Mutating a minibinder against a bacterial AsnC family transcriptional regulator

The surface this binder covers, on a bacterial AsnC family transcriptional regulator, consists of an exposed beta strand and a largely hydrophobic patch running across the neighboring helix and loop. The binder, 90 residues long, pairs its first strand with the target's strand and lays its fourth helix over the patch. All structures here are predicted, and every verdict on binding is computed from them rather than measured.

Target sequence: MNAQIDLDAIDRRILRALQSDGRMTYDQLASEVQLSASATLRRVKRLEDAGIIAGYVALVPPERVGLGLTAYLNVRLEKHTEIHKRNPMDLFRAAVQAWPEVVECVALTGEMDYLLRVVVEDMAHYSRFIMDTLLKHPSVEDCKTSFVLDRVKNTTAVPV

Starting binder: SREERRKRRNRRILAAQLAYLARVDPGARPHVRAIEPEDVDKIRQVSVAINHKKAIVTLVTSDGDEFIYTSKNFDAVFEFLGVALGLPLS

Predicted structure:
Amino acid sequence: MNAQIDLDAIDRRILRALQSDGRMTYDQLASEVQLSASATLRRVKRLEDAGIIAGYVALVPPERVGLGLTAYLNVRLEKHTEIHKRNPMDLFRAAVQAWPEVVECVALTGEMDYLLRVVVEDMAHYSRFIMDTLLKHPSVEDCKTSFVLDRVKNTTAVPV
Amino acid sequence: SREERRKRRNRRILAAQLAYLARVDPGARPHVRAIEPEDVDKIRQVSVAINHKKAIVTLVTSDGDEFIYTSKNFDAVFEFLGVALGLPLS
């Protein structure tokens, strides 16, 4: 979608409130933004219909469910040659969708091709992911891992 | 104290694991100097670069010193990383 979306001050207050507590009732939200419940409902529905509010999800700290190790992997793929029938990038993009350890995969400018955020139980799980999944994939040339020692800031909120 | 004894034990374990790592790959020489037990308390970054043939472990201290070890023995590298990440590195 390429259309410009104009957010007024009340829309922005709604977005800030819902990014802090997505389970607010319309009455609670209306009180927060100083509108009637009906006006608040109409604004929230418009933001949802426009895709500005993409959805609502539970936030689960990984360590609370046994996933005690987070790592960032810079991945380099083998170069695509015109001789090969399949583009390594297309193969990798398809494969990564099936890897539950990978919770984020972004293409980056620079020397490496992708940055992955990987969440695993421990070092043994990490080693199996590296050797049995990532490096086993034919498109992957190498990777560099940096382990998360501390989460200094960890928010899903965006400034509005 | 119990915390101080644990730190000294961990420091000796890490130094021994690094010495083992250096022996399994004769090319695994430090860039400047070999890491010593007293350097362990200064480590602020741990990373590993891995391809199909080898792993390169990089340790960076608060002083900016780098200790780089290369190994073809992936099991030894993963064992070392498990010990290192279990230490209070701060």
């Amino acid at each position: 979608m390429n259309a410009q979306i104009d957010l007024d001050a009340i829309d922005r207050r709604i977005l800030r409130a819902l990014q802090s507590d997505g389970r607010m009732t319309y009455d609670q939200l209306a009180s927060e933004v100083q509108l009637s419940a009906s006006a608040t409902l109409r604004r929230v529905k418009r933001l949802e219909d426009a895709g500005i509010i993409a959805g609502y999800v539970a936030l689960v700290p990984p360590e609370r469910v046994g996933l005690g190790l987070t790592a960032y992997l810079n991945v380099r793929l083998e170069k695509h040659t015109e001789i090969h029938k399949r583009n390594p990038m297309d193969l990798f993009r398809a494969a990564v969708q099936a890897w539950p350890e990978v919770v984020e995969c972004v293409a980056l400018t620079g020397e490496m091709d992708y940055l992955l955020r990987v969440v695993v139980e421990d070092m043994a799980h990490y080693s199996r992911f590296i050797m049995d999944t990532l490096l086993k994939h034919p498109s992957v040339e190498d990777c560099k891992t940096s382990f998360v020692l501390d989460r200094v800031k960890n928010t899903t909120a965006v400034p509005v | 104290s119990r915390e101080e004894r644990r730190k000294r034990r961990n420091r000796r374990i890490l130094a021994a694991q690094l010495a083992y790592l250096a022996r399994v790959d004769p090319g695994a020489r430090p860039h400047v100097r070999a890491i010593e037990p007293e350097d362990v308390d200064k480590i602020r970054q741990v990373s590993v670069a891995i391809n199909h043939k080898k792993a390169i472990v990089t340790l960076v201290t608060s002083d900016g010193d780098e200790f780089i070890y290369t190994s073809k023995n992936f099991d030894a590298v993963f064992e070392f990383l498990g010990v290192a990440l279990g230490l209070p590195l701060s």

Each round mutates the baseline, meaning the best design so far.

Round 1 makes V48M/N51D/H52F. On the binder's first strand, V48 forms a backbone hydrogen bond with target T145 and touches F147, while N51 rests against target D142. In the following loop, H52 touches target L135 and hydrogen bonds to the backbones of L135 and V140. The modeled complex suggests that these mutations loosen binding. No reliable bound arrangement emerges, so contacts cannot tell us which mutation is responsible. The starting design remains the baseline.

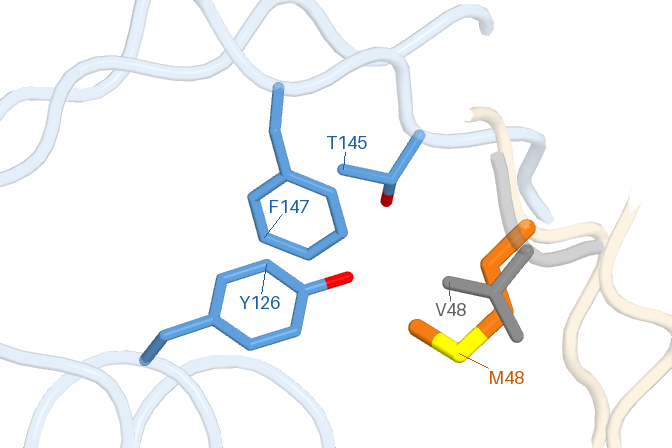
V48M near target Y126, T145 and F147, with the old side chain in gray, the new one in orange and target residues in blue. Dashes in these pictures mark polar contacts in a single prediction; a bond that most other predictions lack is treated as absent in the text.

Round 2 makes G27A/T58V/P88L, in the binder's second helix, second strand and fourth helix respectively. None of the old residues touches the target consistently. The combination is worth a look, because it is predicted to improve binding, and it becomes the baseline. L88 and its neighbor L89 now meet target L149, while A27 and V58 make no lasting contact. Binder F78 trades target M123 for I130, and binder I50 and L81 lose target L135 and F147 respectively. Leucine plausibly extends the hydrophobic interface and suits a helix better than proline, but no single mutation can take the credit.

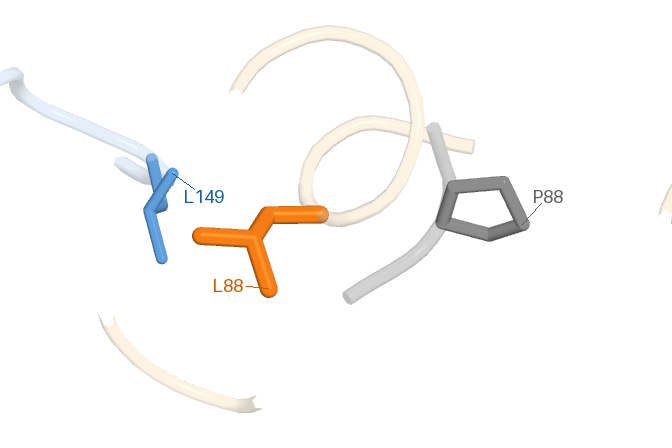
P88L beside target L149, with the old binder laid onto the new pose.

Round 3 makes G82P, at a fourth-helix glycine that only grazes target M123. The model suggests that this leaves affinity lower than before. Proline does sit against M123, but it lacks a backbone amide hydrogen and probably strains the helix. Glycine stays.

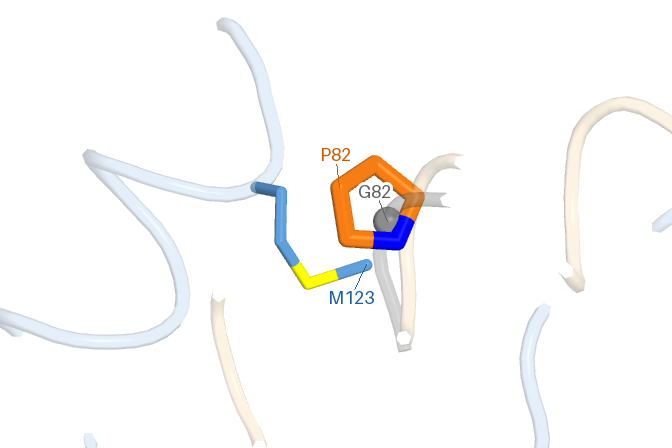
G82P beside target M123.

Round 4 makes A49T in the pairing strand, where alanine touches target K144. In the modeled complex, binding tightens, and the mutation is carried forward. Threonine still touches K144, while binder I50 regains target L135 and binder L85 reaches target M123. Threonine favors strand conformations, which may help, and its hydroxyl may suit a place beside lysine.

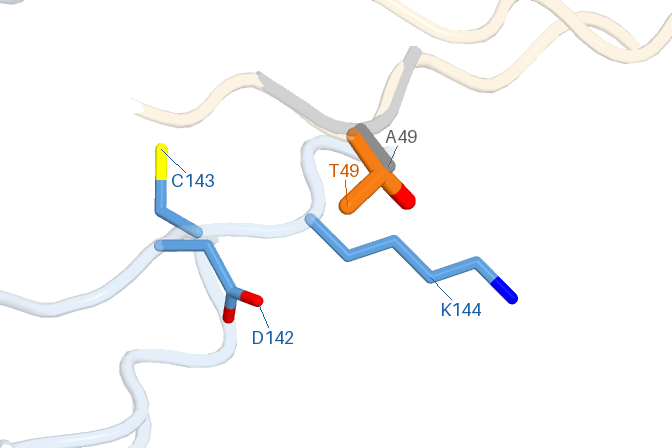
A49T with target D142, C143 and K144.

Round 5 makes P26E, at a second-helix position with no persistent target contact. Predicted binding does not move, and proline stays. Glutamate does not engage the target either, and the loss of the hydrogen bond from binder H52 to target L135 carries no evident cost.

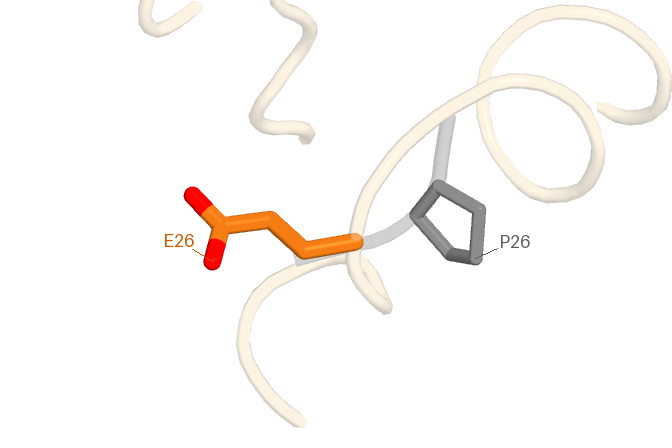
P26E, with the old binder laid onto the new pose and no target residue near enough to draw.

Round 6 makes N51D/L88A/L89H. N51 lies against target D142, and both leucines against target L149. The model suggests that affinity ends up far lower, so the set is dropped. D51 puts a negative charge close to that of D142. A88 and H89 still reach L149, and H89 hydrogen bonds to the backbone of target V148, but binder H52 loses its bond to target L135 and binder F78 loses target I130. Charge repulsion and poorer hydrophobic cover of L149 are both plausible causes, and this round cannot separate them.

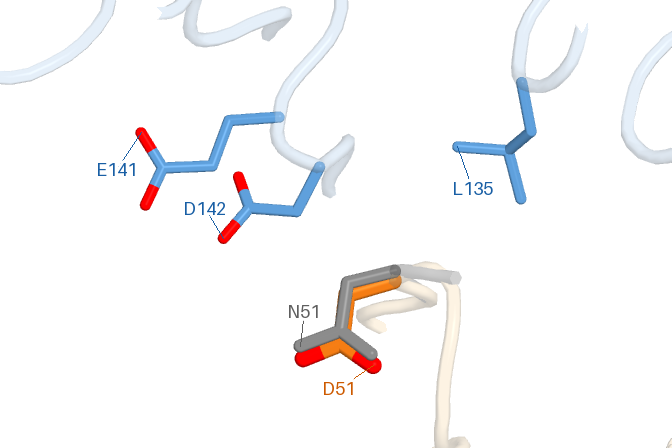
N51D with target L135, E141 and D142.

Round 7 makes G82A, at the glycine that skims target M123. The modeled complex suggests no change in binding, and the baseline stands. Alanine contacts M123 as proline does, presumably without straining the helix, yet that contact brings no apparent gain.

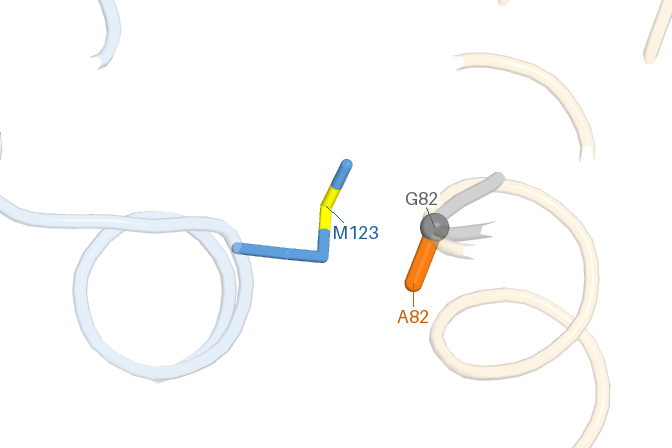
G82A beside target M123.

Round 8 makes I50V/N51S/F78Y. I50 touches target I130 and L135 and shares a backbone hydrogen bond with C143. N51 touches target D142, and F78 nestles among Y126, S127, I130 and M131 of the target helix. The set deserves a look, because predicted binding stays about level, and it is not adopted. Valine preserves the contacts of isoleucine, serine only brushes its target neighbors, and tyrosine loses I130. The mutations could be individually harmless, or their effects could cancel.

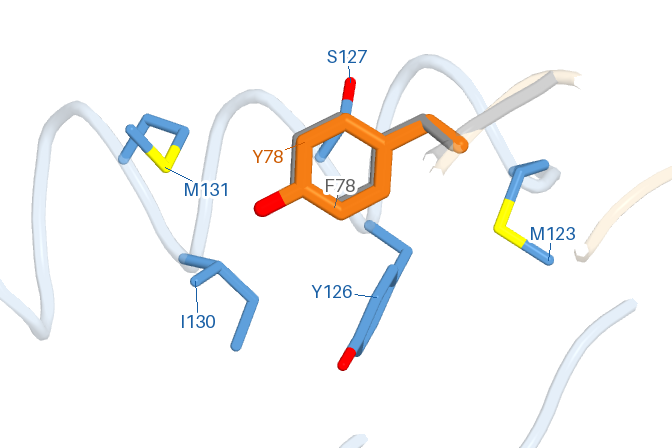
F78Y with target M123, Y126, S127, I130 and M131.

Round 9 makes S47H/V48Y/F78R. S47 lightly contacts target K144, T145 and S146, V48 pairs with the backbone of T145, and F78 lies on the target helix. The model puts affinity far lower than before and finds no dependable placement for the binder, so the set is discarded. A charged arginine in a hydrophobic patch is a reasonable suspect, though larger side chains on the strand could also interfere.

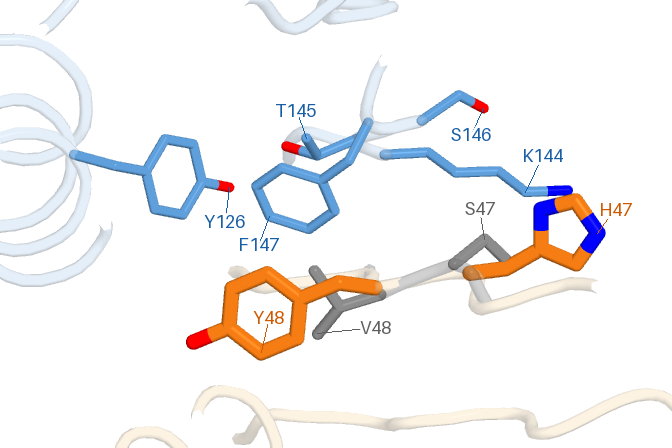
V48Y and S47H with target Y126, K144, T145, S146 and F147.

Round 10 makes P30D, at a second-helix proline with no regular hold on the target. The modeled complex suggests tighter binding, and the mutation joins the baseline. Aspartate makes no consistent contact either, and binder L85 loses target M123, so the contacts do not explain the gain. Removing this proline may benefit the binder's own fold.

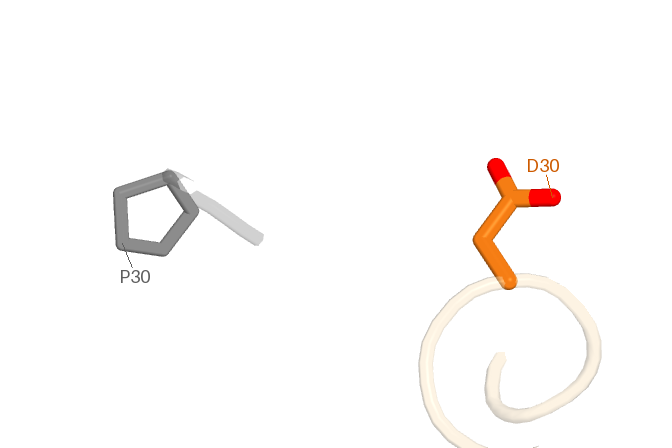
P30D, with the old binder laid onto the new pose and no target residue near enough to draw.

Round 11 makes G82W, where glycine is just within reach of target M123. This one is instructive, because it is predicted to impair binding, and it is not kept. Tryptophan meets M123, while binder F78 loses target I130. Since alanine is tolerated here, the large ring probably crowds the helix against the target.

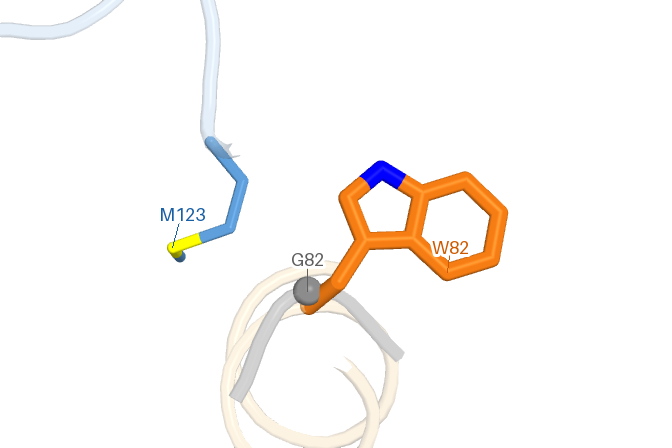
G82W beside target M123.

Round 12 makes T49I. In the current baseline, threonine makes only glancing contact with target C143 and K144. The model suggests that affinity falls, so threonine stays. Isoleucine lies against K144, as the original alanine does. Because isoleucine also favors strands, the advantage of threonine over both may come from combining that preference with modest size and polarity.

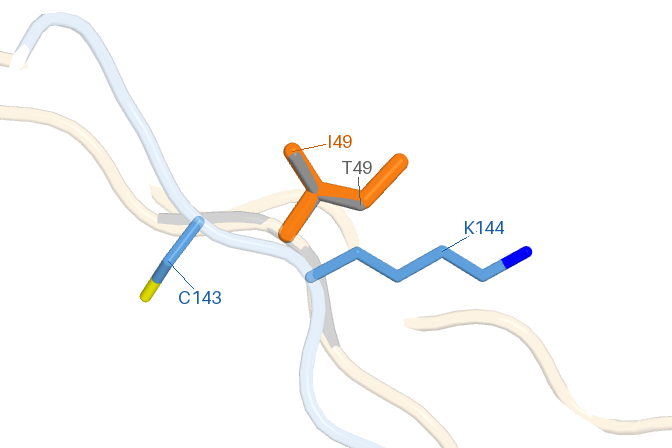
T49I with target C143 and K144.

Round 13 makes N51Y, at the asparagine resting on target D142. The modeled complex suggests much looser binding, and the mutation is dropped. Tyrosine still touches D142, and binder T49 and L85 even gain target K144 and L69 respectively, so the contacts leave the loss unexplained. A bulky ring may fit this polar spot poorly.

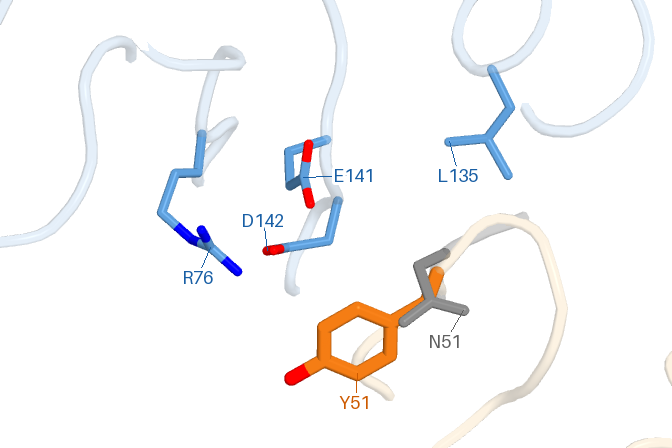
N51Y with target R76, L135, E141 and D142.

Round 14 makes L88I, at a leucine that covers target L149. The swap is worth noting, because predicted binding holds steady, and leucine stays. Isoleucine also covers L149, and binder L81 regains target F147. Either hydrophobic shape appears to serve.

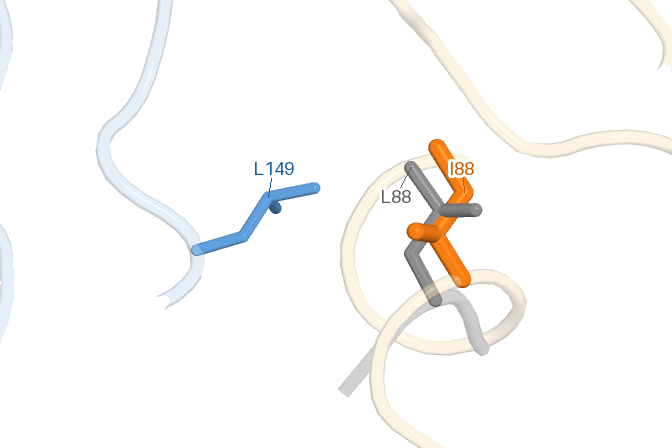
L88I beside target L149.

Round 15 makes F78Y alone, at the ring that touches target Y126, S127, I130 and M131. The model suggests that this lowers affinity, so phenylalanine stays. Tyrosine again loses I130, and its hydroxyl may be costly to bury. The level outcome of round 8 then hints that I50V, N51S or both offset that cost.

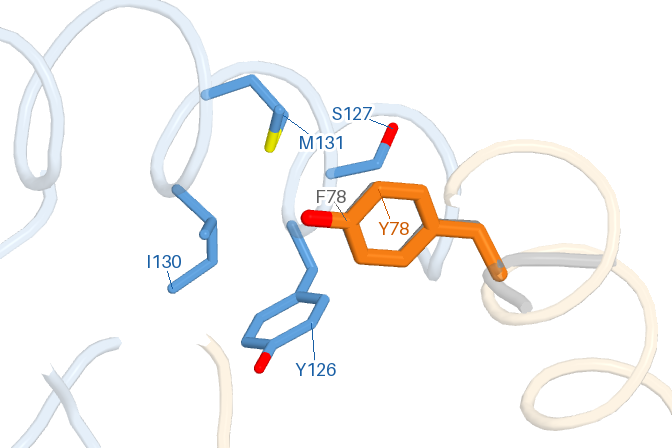
F78Y with target Y126, S127, I130 and M131.

Round 16 makes S47Q, at the serine that brushes target K144, T145 and S146. The modeled complex suggests that binding is unchanged, and serine stays. Glutamine adds a hydrogen bond to S146, which may do little more than replace a bond to water.

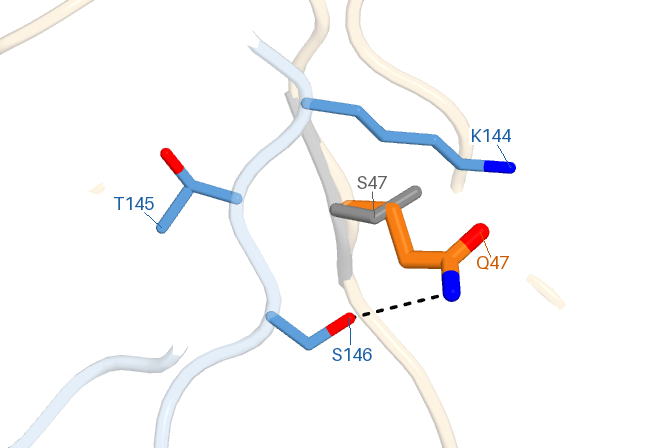
S47Q with target K144, T145 and S146.

The best design is the baseline from round 10, carrying G27A/P30D/A49T/T58V/P88L. It is predicted to bind far better than the start, with a confidently modeled interface.

Final binder: SREERRKRRNRRILAAQLAYLARVDPAARDHVRAIEPEDVDKIRQVSVTINHKKAIVVLVTSDGDEFIYTSKNFDAVFEFLGVALGLLLS

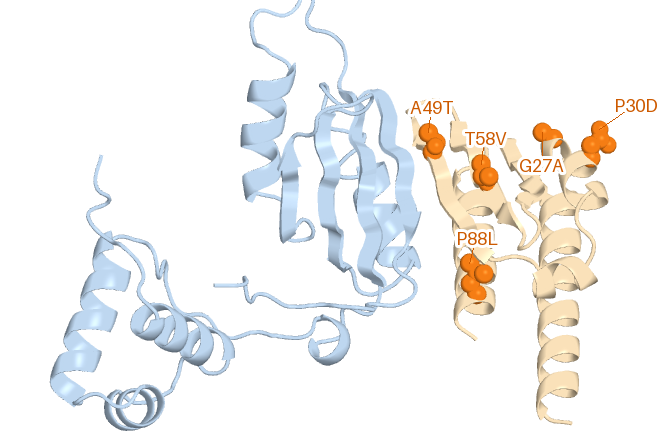
The whole final complex, with the target in pale blue, the binder in pale orange and side chains that differ from the start as orange spheres.

Against this target, the predictions favor a paired strand beside a hydrophobic helix face. Binder V48 and I50 supply backbone hydrogen bonds to target T145 and C143, with I50 also covering target I130, and binder H52 bonds to the backbone of target L135. Position 49 does best with threonine, and position 51 appears to suit a small, neutral, polar side chain next to target D142. On the binder's helix, F74 meets target M131, and position 78 prefers phenylalanine against the target helix. Binder L81 and L85 cover target M123 and F147, while aliphatic side chains at 88 and 89 cover target L149. Positions away from the interface can matter too, as P30D shows.

The predictions argue against proline or tryptophan at binder position 82, isoleucine at 49, and tyrosine alone at 51 or 78. Aspartate at 51 and arginine at 78 also look best avoided, although that evidence comes only from combined mutations.